A leucine on a helix is the landmark of this binding site: a greasy side chain with polar and acidic neighbors, beside the exposed edge of a strand. It belongs to the Tail terminator, a phage protein that caps the tail tube, and the binder facing it is a nanobody. All structures and outcomes here are computed, not measured: they are predictions from a structure prediction model, presumably reasonable guesses.

The target, numbered from its first residue: MIYQAQYEITDQDLPVSTLKPEAIQRFTEDVLQLGMVINGPVEDPTLIDFDGIPWLQIRAEVRDAGQLLGSVGARA
The starting nanobody, also numbered straight along the chain: QVQLVESGGGLVQAGGSLRLSCAASGSISSINSMGWYRQAPGKQRELVAAIFSYGGLLYADSVKGRFTLSRDNAKNTVYLQMNSLKPEDTAVYYCNVLSSGGYWGQGTQVTVSS

Co-folded model of the target and the binder:
Amino acid sequence: MIYQAQYEITDQDLPVSTLKPEAIQRFTEDVLQLGMVINGPVEDPTLIDFDGIPWLQIRAEVRDAGQLLGSVGARA
Amino acid sequence: QVQLVESGGGLVQAGGSLRLSCAASGSISSINSMGWYRQAPGKQRELVAAIFSYGGLLYADSVKGRFTLSRDNAKNTVYLQMNSLKPEDTAVYYCNVLSSGGYWGQGTQVTVSS
């Protein structure tokens, strides 16, 4: 399944070349916290403006981490 | 600790809107990352949207632009605003915190008729 995440840019003095890898790392950690893993390439993060506040949007295919992580909250 | 109760489900026509509520209760109020999940009959439970304690937002691509998470800390409640509903959104919706040991309630049924 494809998921999208949005991360606010709080230090606008940093270059995009620094901010994009940090956002990808954050996305990787967030999906892992949800019991999932990135399943393929991550799309190049996109700058978006929402109410005058800059954000980085990340989009990727994600899958359940499966049996190896012992899915939390999976109940029948 | 925190217990979560879902409400706001119902029957709605395609193109309609519903707002789901996830009310937190317990001996102490805590701010945790949380998510909305859904499960249709014969399908696995899937994450629909998540809000993290530091403010990050995550949506399934199939609901982005139609569903919106929000939080009202004064009411200890997280909302899922669902707009432009489609029959494929029909499911039981659950909220859950992202702490260890996650607990599932009975959920709230959303039925979207064509």

What does the starting nanobody do at this site? The landmark is target L34. Binder L47, A50, F52, L58 and L98 all rest against it, most of them from or near the second binding loop, CDR2. Binder Y54 lies against target R26 and hydrogen-bonds to target D30. Alongside, the backbones of binder L57, Y59 and D61 pair with those of target Q6, Q4 and I2, in the manner of neighboring strands. Binder D61 also forms a salt bridge with target R59. This nanobody is the first reference, and each variant is compared with the best design so far.

What if the leucine at the end of CDR2 becomes an aromatic residue, L58F? In the reference, binder L58 nestles among target Y3, A5 and L34, a largely hydrophobic patch.

Result: the substitution is expected to reduce affinity severely, so the reference keeps L58. The model finds no placement for F58 that it trusts, which leaves no new contacts to read. A likely reason is size: the phenylalanine ring is bulkier than leucine and may not fit there.

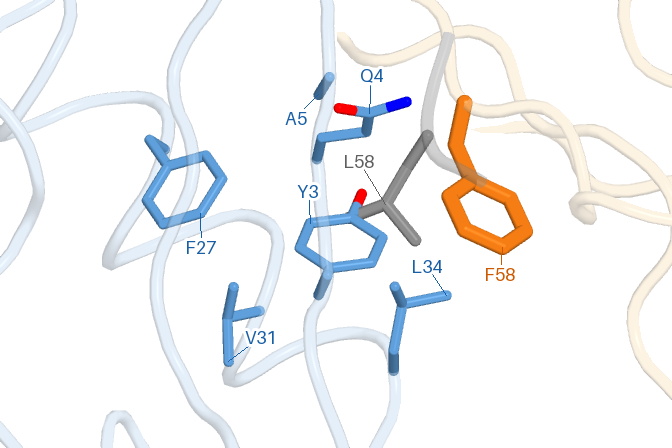
Binder L58F in close-up, with the old side chain gray, the new one orange, and target Y3, Q4, A5, F27, V31 and L34 blue. Each close-up shows one of several predicted models, with close polar atoms joined by dashes; some don't hold up in repeat predictions, and the text doesn't count them.

Can two glycines be given side chains at once, with G56S in CDR2 and G101Y in CDR3? Binder G56 only grazes target Q6, and G101 comes just within reach of target V72.

Result: affinity is expected to stay about where it was, and the reference is unchanged. S56 now rests on target Y7 and hydrogen-bonds to target D30, while Y101 finds no lasting partner. The backbone pairing between binder L57 and target Q6 disappears. One inference is that this loss offsets what the serine gains, though the paired substitutions cannot be judged separately.

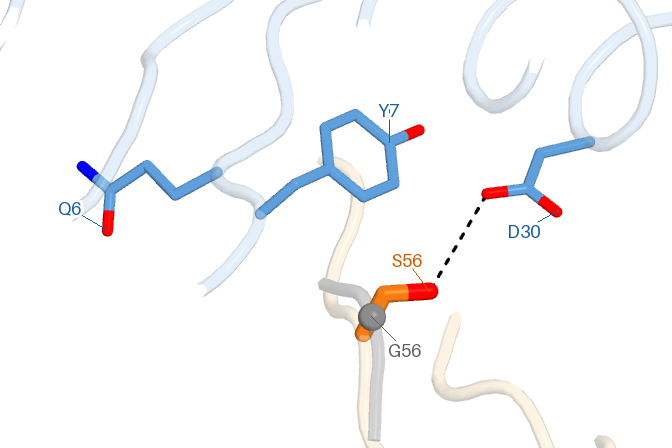
Binder G56S in close-up, with target Q6, Y7 and D30.

How does position 58 respond to a change of shape alone, L58I? Isoleucine is as greasy as leucine and much the same size, but it branches closer to the backbone. The leucine it replaces touches target Y3, A5 and L34.

Result: this variant is expected to enhance affinity, and I58 enters the reference. The isoleucine keeps target Y3 and A5 and trades L34 for F27. That is an exchange of one hydrophobic neighbor for another, so the contacts alone do not clearly explain the gain.

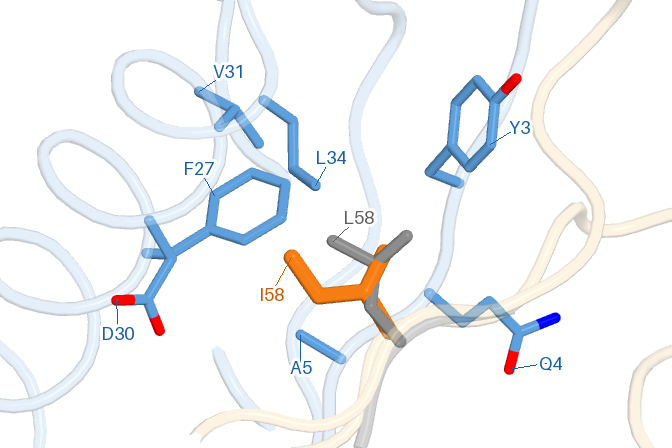
Binder L58I in close-up, with target Y3, Q4, A5, F27, D30, V31 and L34.

Does this spot need a greasy side chain, or would a small polar one do, as in I58S? Binder I58 is now packed against target Y3, A5 and F27.

Result: a steep loss of affinity is predicted, and I58 stays. The model cannot settle on a position for S58. Serine is smaller and polar, so it probably leaves the hydrophobic patch poorly filled.

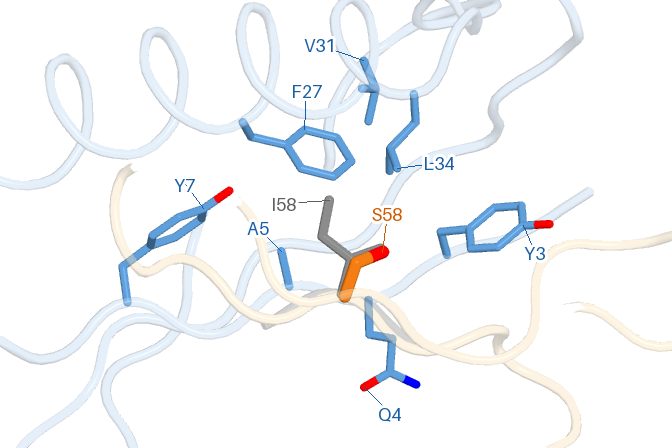
Binder I58S laid onto the earlier design's pose, with target Y3, Q4, A5, Y7, F27, V31 and L34.

What do two neighboring CDR2 substitutions do together, G56T and L57Q? Binder G56 skims target Q6 and Y7, while L57 meets target Q6 through a backbone-to-backbone hydrogen bond.

Result: the pair is expected to enhance affinity, and both substitutions join the reference. T56 lies against target Y7. Q57 loses the backbone bond and makes only light contact with target Q4, A5 and Q6. Nearby, binder L47 reaches target M36, Y54 gains a hydrogen bond to target Q33, and I58 moves off A5 and F27 to touch D30. Threonine offers Y7 a surface that glycine lacks, which may help, but the two substitutions' shares of the gain remain unknown.

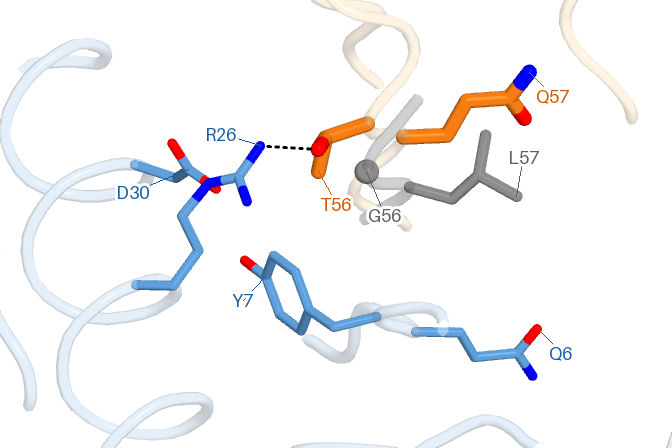
Binder G56T and L57Q in close-up, with target Q6, Y7, R26 and D30.

Could leucine stand in for the phenylalanine in the middle of CDR2, F52L? In the reference, binder F52 lies across target D30, Q33 and L34.

Result: affinity is expected to drop, and F52 is retained. L52 still touches target D30 and L34 but no longer Q33. Binder Y54 lets go of D30, and binder N32 loses its hydrogen bond to Q33. Leucine has no flat ring to spread over the helix, which plausibly weakens the whole cluster.

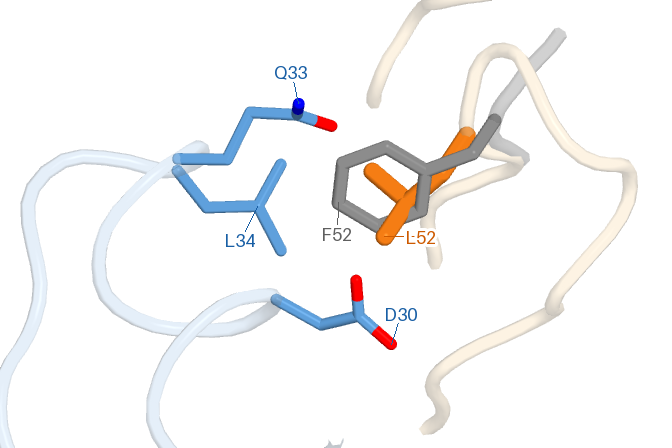
Binder F52L in close-up, with target D30, Q33 and L34.

Would a ring with polar character serve at the same position, F52H? The phenylalanine being replaced covers target D30, Q33 and L34.

Result: the model expects this variant to bind far more weakly, so the reference does not move. No dependable position emerges for H52. Histidine's ring is smaller and more polar than phenylalanine's, and is probably a poorer match for the greasy L34.

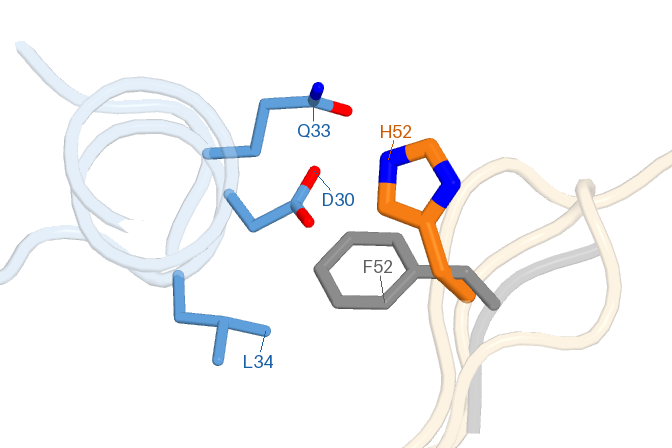
Binder F52H laid onto the earlier design's pose, with target D30, Q33 and L34.

What about a residue at the margin, Y103I in CDR3? Binder Y103 has no lasting contact with the target.

Result: essentially no change in affinity is expected, and Y103 remains. I103 has no lasting contact either. With nothing lost or gained at the interface, a neutral prediction is unsurprising.

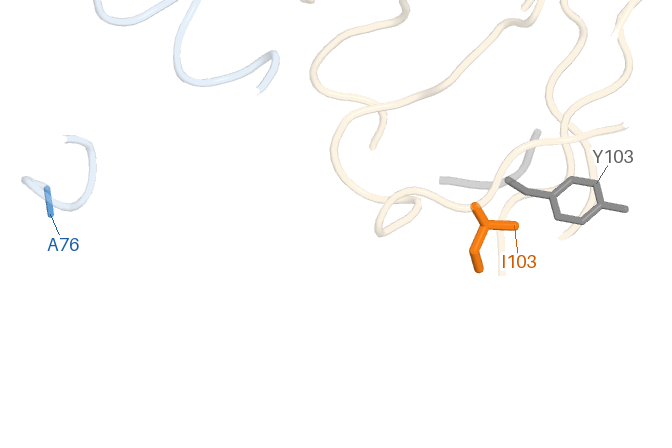
Binder Y103I in close-up, with target A76.

Can the small alanine at the start of CDR2 be replaced by a large aromatic residue, A50F? Binder A50 already touches target L34, but with only a methyl group for a side chain.

Result: the substitution is expected to enhance affinity, and F50 becomes part of the reference. The partner is still target L34, even though binder N32 gives up its hydrogen bond to Q33. The likely benefit is the larger aromatic surface now offered to the leucine.

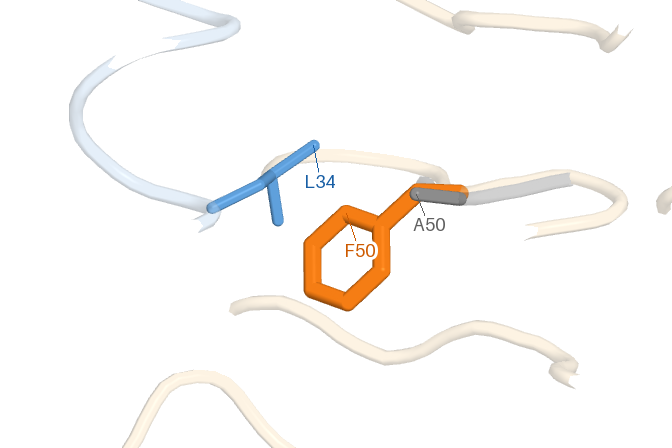
Binder A50F in close-up, with target L34.

What if a hydroxyl group is added at one CDR2 position and removed at another, F50Y with Y54F? Binder F50 rests on target L34. Binder Y54 packs against target D30 and hydrogen-bonds to both D30 and Q33.

Result: the combination is expected to reduce affinity, and neither substitution is kept. Y50 still sits on L34, and binder L47 now touches L34 as well, but F54 has no lasting contact with the target. Phenylalanine lacks the hydroxyl needed for tyrosine's side-chain hydrogen bonds, a probable part of the loss. How much Y50 contributes is not resolved.

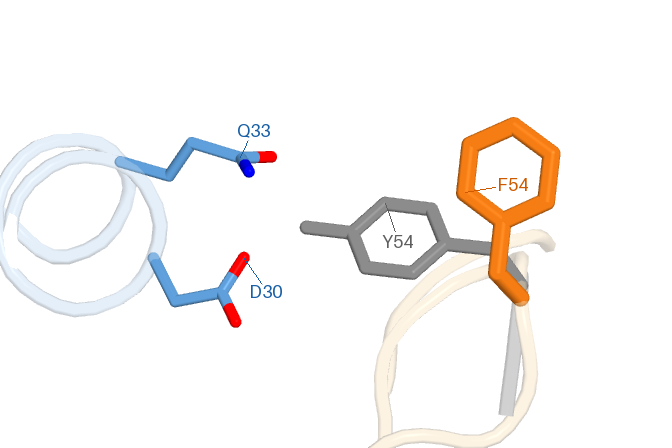
Binder Y54F in close-up, with target D30 and Q33.

How does the interface respond when positions 52 and 58 change together, F52L and I58S? Binder F52 spans target D30, Q33 and L34, while I58 packs against Y3 and D30.

Result: predicted affinity falls a long way, and the reference stands. Neither new side chain has a position the model can vouch for. Losing the ring and a greasy side chain together probably leaves too little hydrophobic contact, in line with the losses predicted when each of these substitutions was made on its own in earlier references.

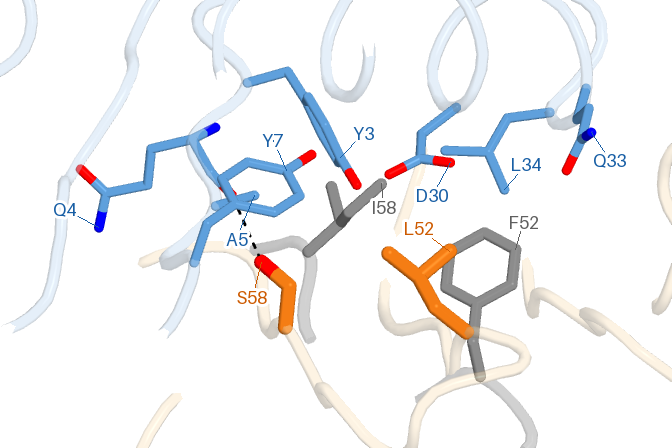
Binder F52L and I58S in close-up, with target Y3, Q4, A5, Y7, D30, Q33 and L34.

Might a branched aliphatic side chain work where phenylalanine sits, F52I? The ring it displaces contacts target D30, Q33 and L34.

Result: a large loss of affinity is expected, and F52 keeps its place. The model offers no firm placement for I52. Isoleucine is greasy, so hydrophobicity alone does not seem to be enough here; the missing aromatic ring is the likelier cause.

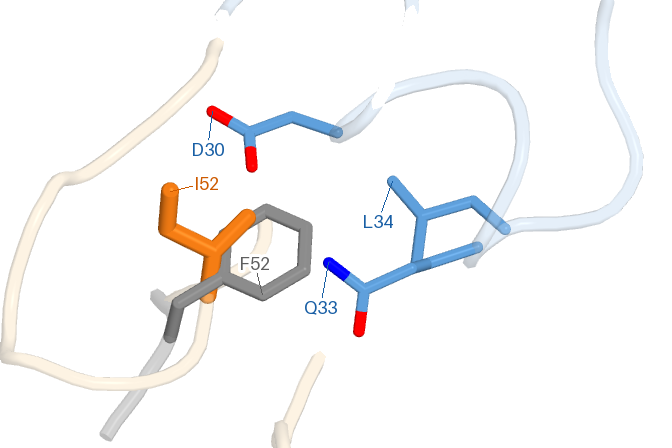
Binder F52I laid onto the earlier design's pose, with target D30, Q33 and L34.

What remains if the side chain at 52 is removed altogether, F52G? This takes away everything that touches target D30, Q33 and L34 from that position.

Result: the variant is expected to reduce affinity greatly, and it is set aside. G52 makes no lasting contact, and binder Y54 loses its hydrogen bonds to D30 and Q33. Other contacts do appear: Q57 pairs with target Q6 through the backbone, I58 reaches F27, and L98 rests on L34. They evidently do not compensate in the model, presumably because the aromatic surface is gone.

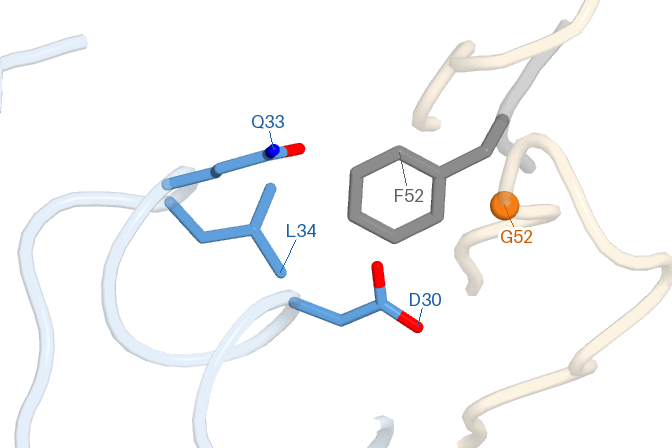
Binder F52G in close-up, with target D30, Q33 and L34.

What follows from changing two neighbors at the end of CDR2, I58L and Y59M? Binder I58 packs against target Y3 and D30, whereas Y59 pairs with target Q4 through its backbone.

Result: affinity is expected to hold roughly level, and the reference is unaltered. L58 keeps target Y3 and swaps D30 for F27 and V31. M59 preserves the backbone pairing with Q4, as might be expected of a bond that does not involve the side chain.

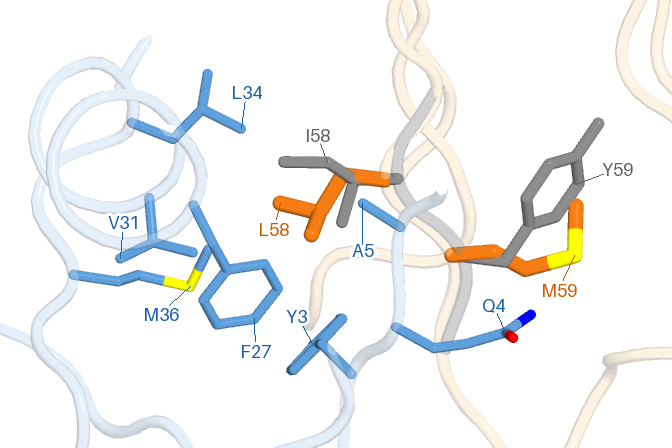
Binder I58L and Y59M in close-up, with target Y3, Q4, A5, F27, V31, L34 and M36.

Is any greasy side chain acceptable at position 50, for example F50L? Binder F50 presses against target L34.

Result: affinity is predicted to fall sharply, and F50 stays. L50 has no reliable position, so the contacts do not show why. The aromatic surface of phenylalanine may matter, but alanine was tolerated here in earlier references, so the size of this drop is not fully explained.

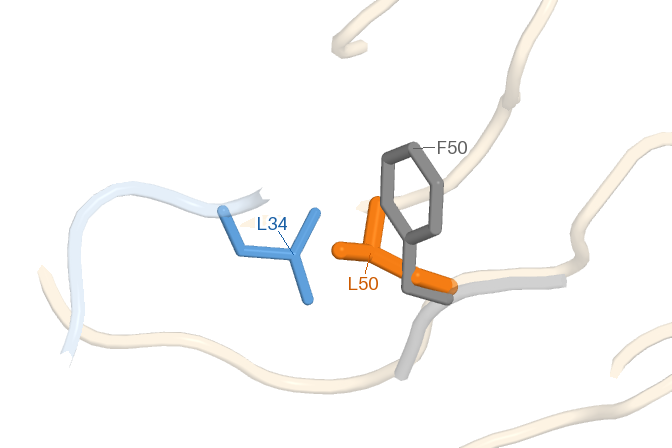
Binder F50L laid onto the earlier design's pose, with target L34.

And what does I58L do by itself, with Y59 left alone? The isoleucine contacts target Y3 and D30.

Result: little or no change in affinity is expected, so the reference retains I58. L58 again touches target Y3, F27 and V31. Both side chains are greasy and similar in size, which probably lets either one fill the patch. Since the result resembles that of the double variant, Y59M appears to add little.

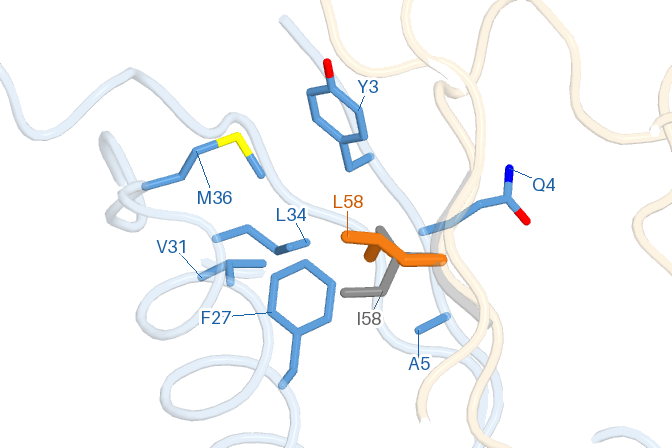
Binder I58L in close-up, with target Y3, Q4, A5, F27, V31, L34 and M36.

Can a larger ring at 52 be paired with a smaller side chain at 58, F52W and I58V? Binder F52 covers target D30, Q33 and L34, and I58 touches Y3 and D30.

Result: the pair is expected to reduce affinity drastically, and the reference holds. Neither W52 nor V58 is placed with any certainty. Tryptophan may be too large for the space phenylalanine fills, but valine was introduced at the same time, so the blame cannot be assigned.

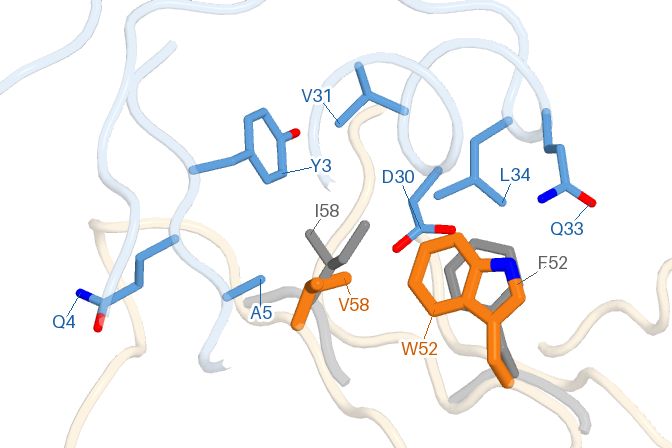
Binder F52W and I58V laid onto the earlier design's pose, with target Y3, Q4, A5, D30, V31, Q33 and L34.

What about a flexible greasy chain at 52 alongside a long charged one at 56, F52M and T56R? Binder F52 lies on target D30, Q33 and L34, and T56 rests on Y7.

Result: a very large loss of affinity is predicted, and the reference is kept. The model commits to no position for M52 or R56. Methionine lacks phenylalanine's ring, a probable contributor, but the effect of the bulky, charged arginine cannot be separated from it.

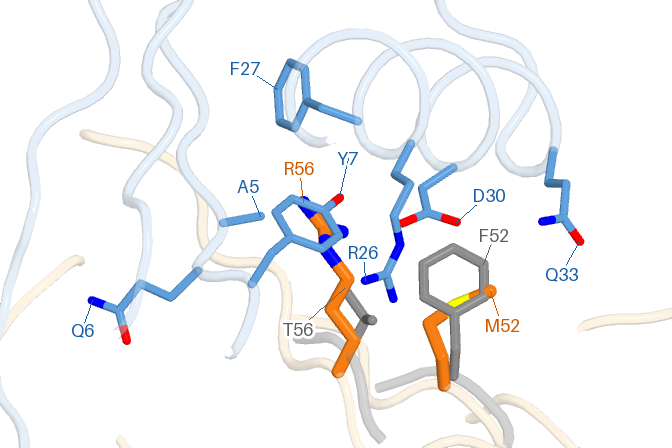
Binder F52M and T56R laid onto the earlier design's pose, with target A5, Q6, Y7, R26, F27, D30 and Q33.

Which design stands at the end? It is the reference carrying A50F, G56T, L57Q and L58I, and it is expected to bind far more strongly than the starting nanobody.

The best design: QVQLVESGGGLVQAGGSLRLSCAASGSISSINSMGWYRQAPGKQRELVAFIFSYGTQIYADSVKGRFTLSRDNAKNTVYLQMNSLKPEDTAVYYCNVLSSGGYWGQGTQVTVSS

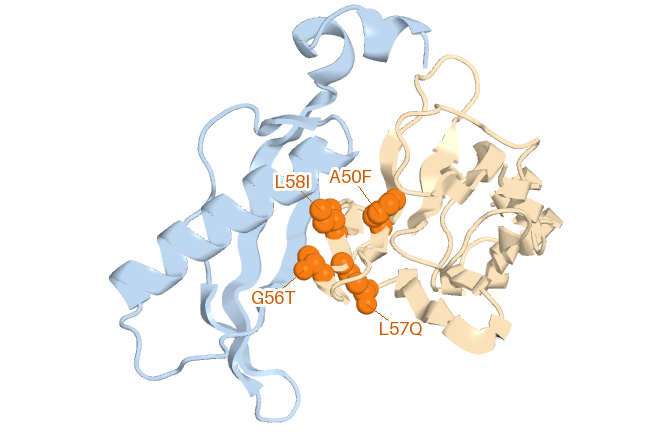
The whole final complex, with the target pale blue, the binder pale orange, and the side chains that differ from the start shown as orange spheres.

So what does this target want from a binder? The predictions favor phenylalanine at binder position 52, lying over target D30, Q33 and L34. Every replacement tried there is expected to cost affinity, although tryptophan and methionine were tested only alongside other substitutions. At position 50, phenylalanine against L34 is favored over alanine and, by a wide margin, over leucine; tyrosine there remains unresolved.

Position 58 calls for a medium-sized aliphatic side chain near target Y3. Isoleucine and leucine both serve, while serine and phenylalanine are best avoided. Tyrosine at 54 is worth keeping for its hydrogen bonds to D30 and Q33, though its removal was tested only together with F50Y. Threonine at 56 and glutamine at 57 are favored as a pair, without proof that either is sufficient.

Finally, the modelled strand-like pairing of binder Y59 and D61 with target Q4 and I2, and the salt bridge from D61 to R59, are sensible features to preserve. Y59M seems to be tolerated, but D61 was never varied, so its importance is inferred from its contacts alone.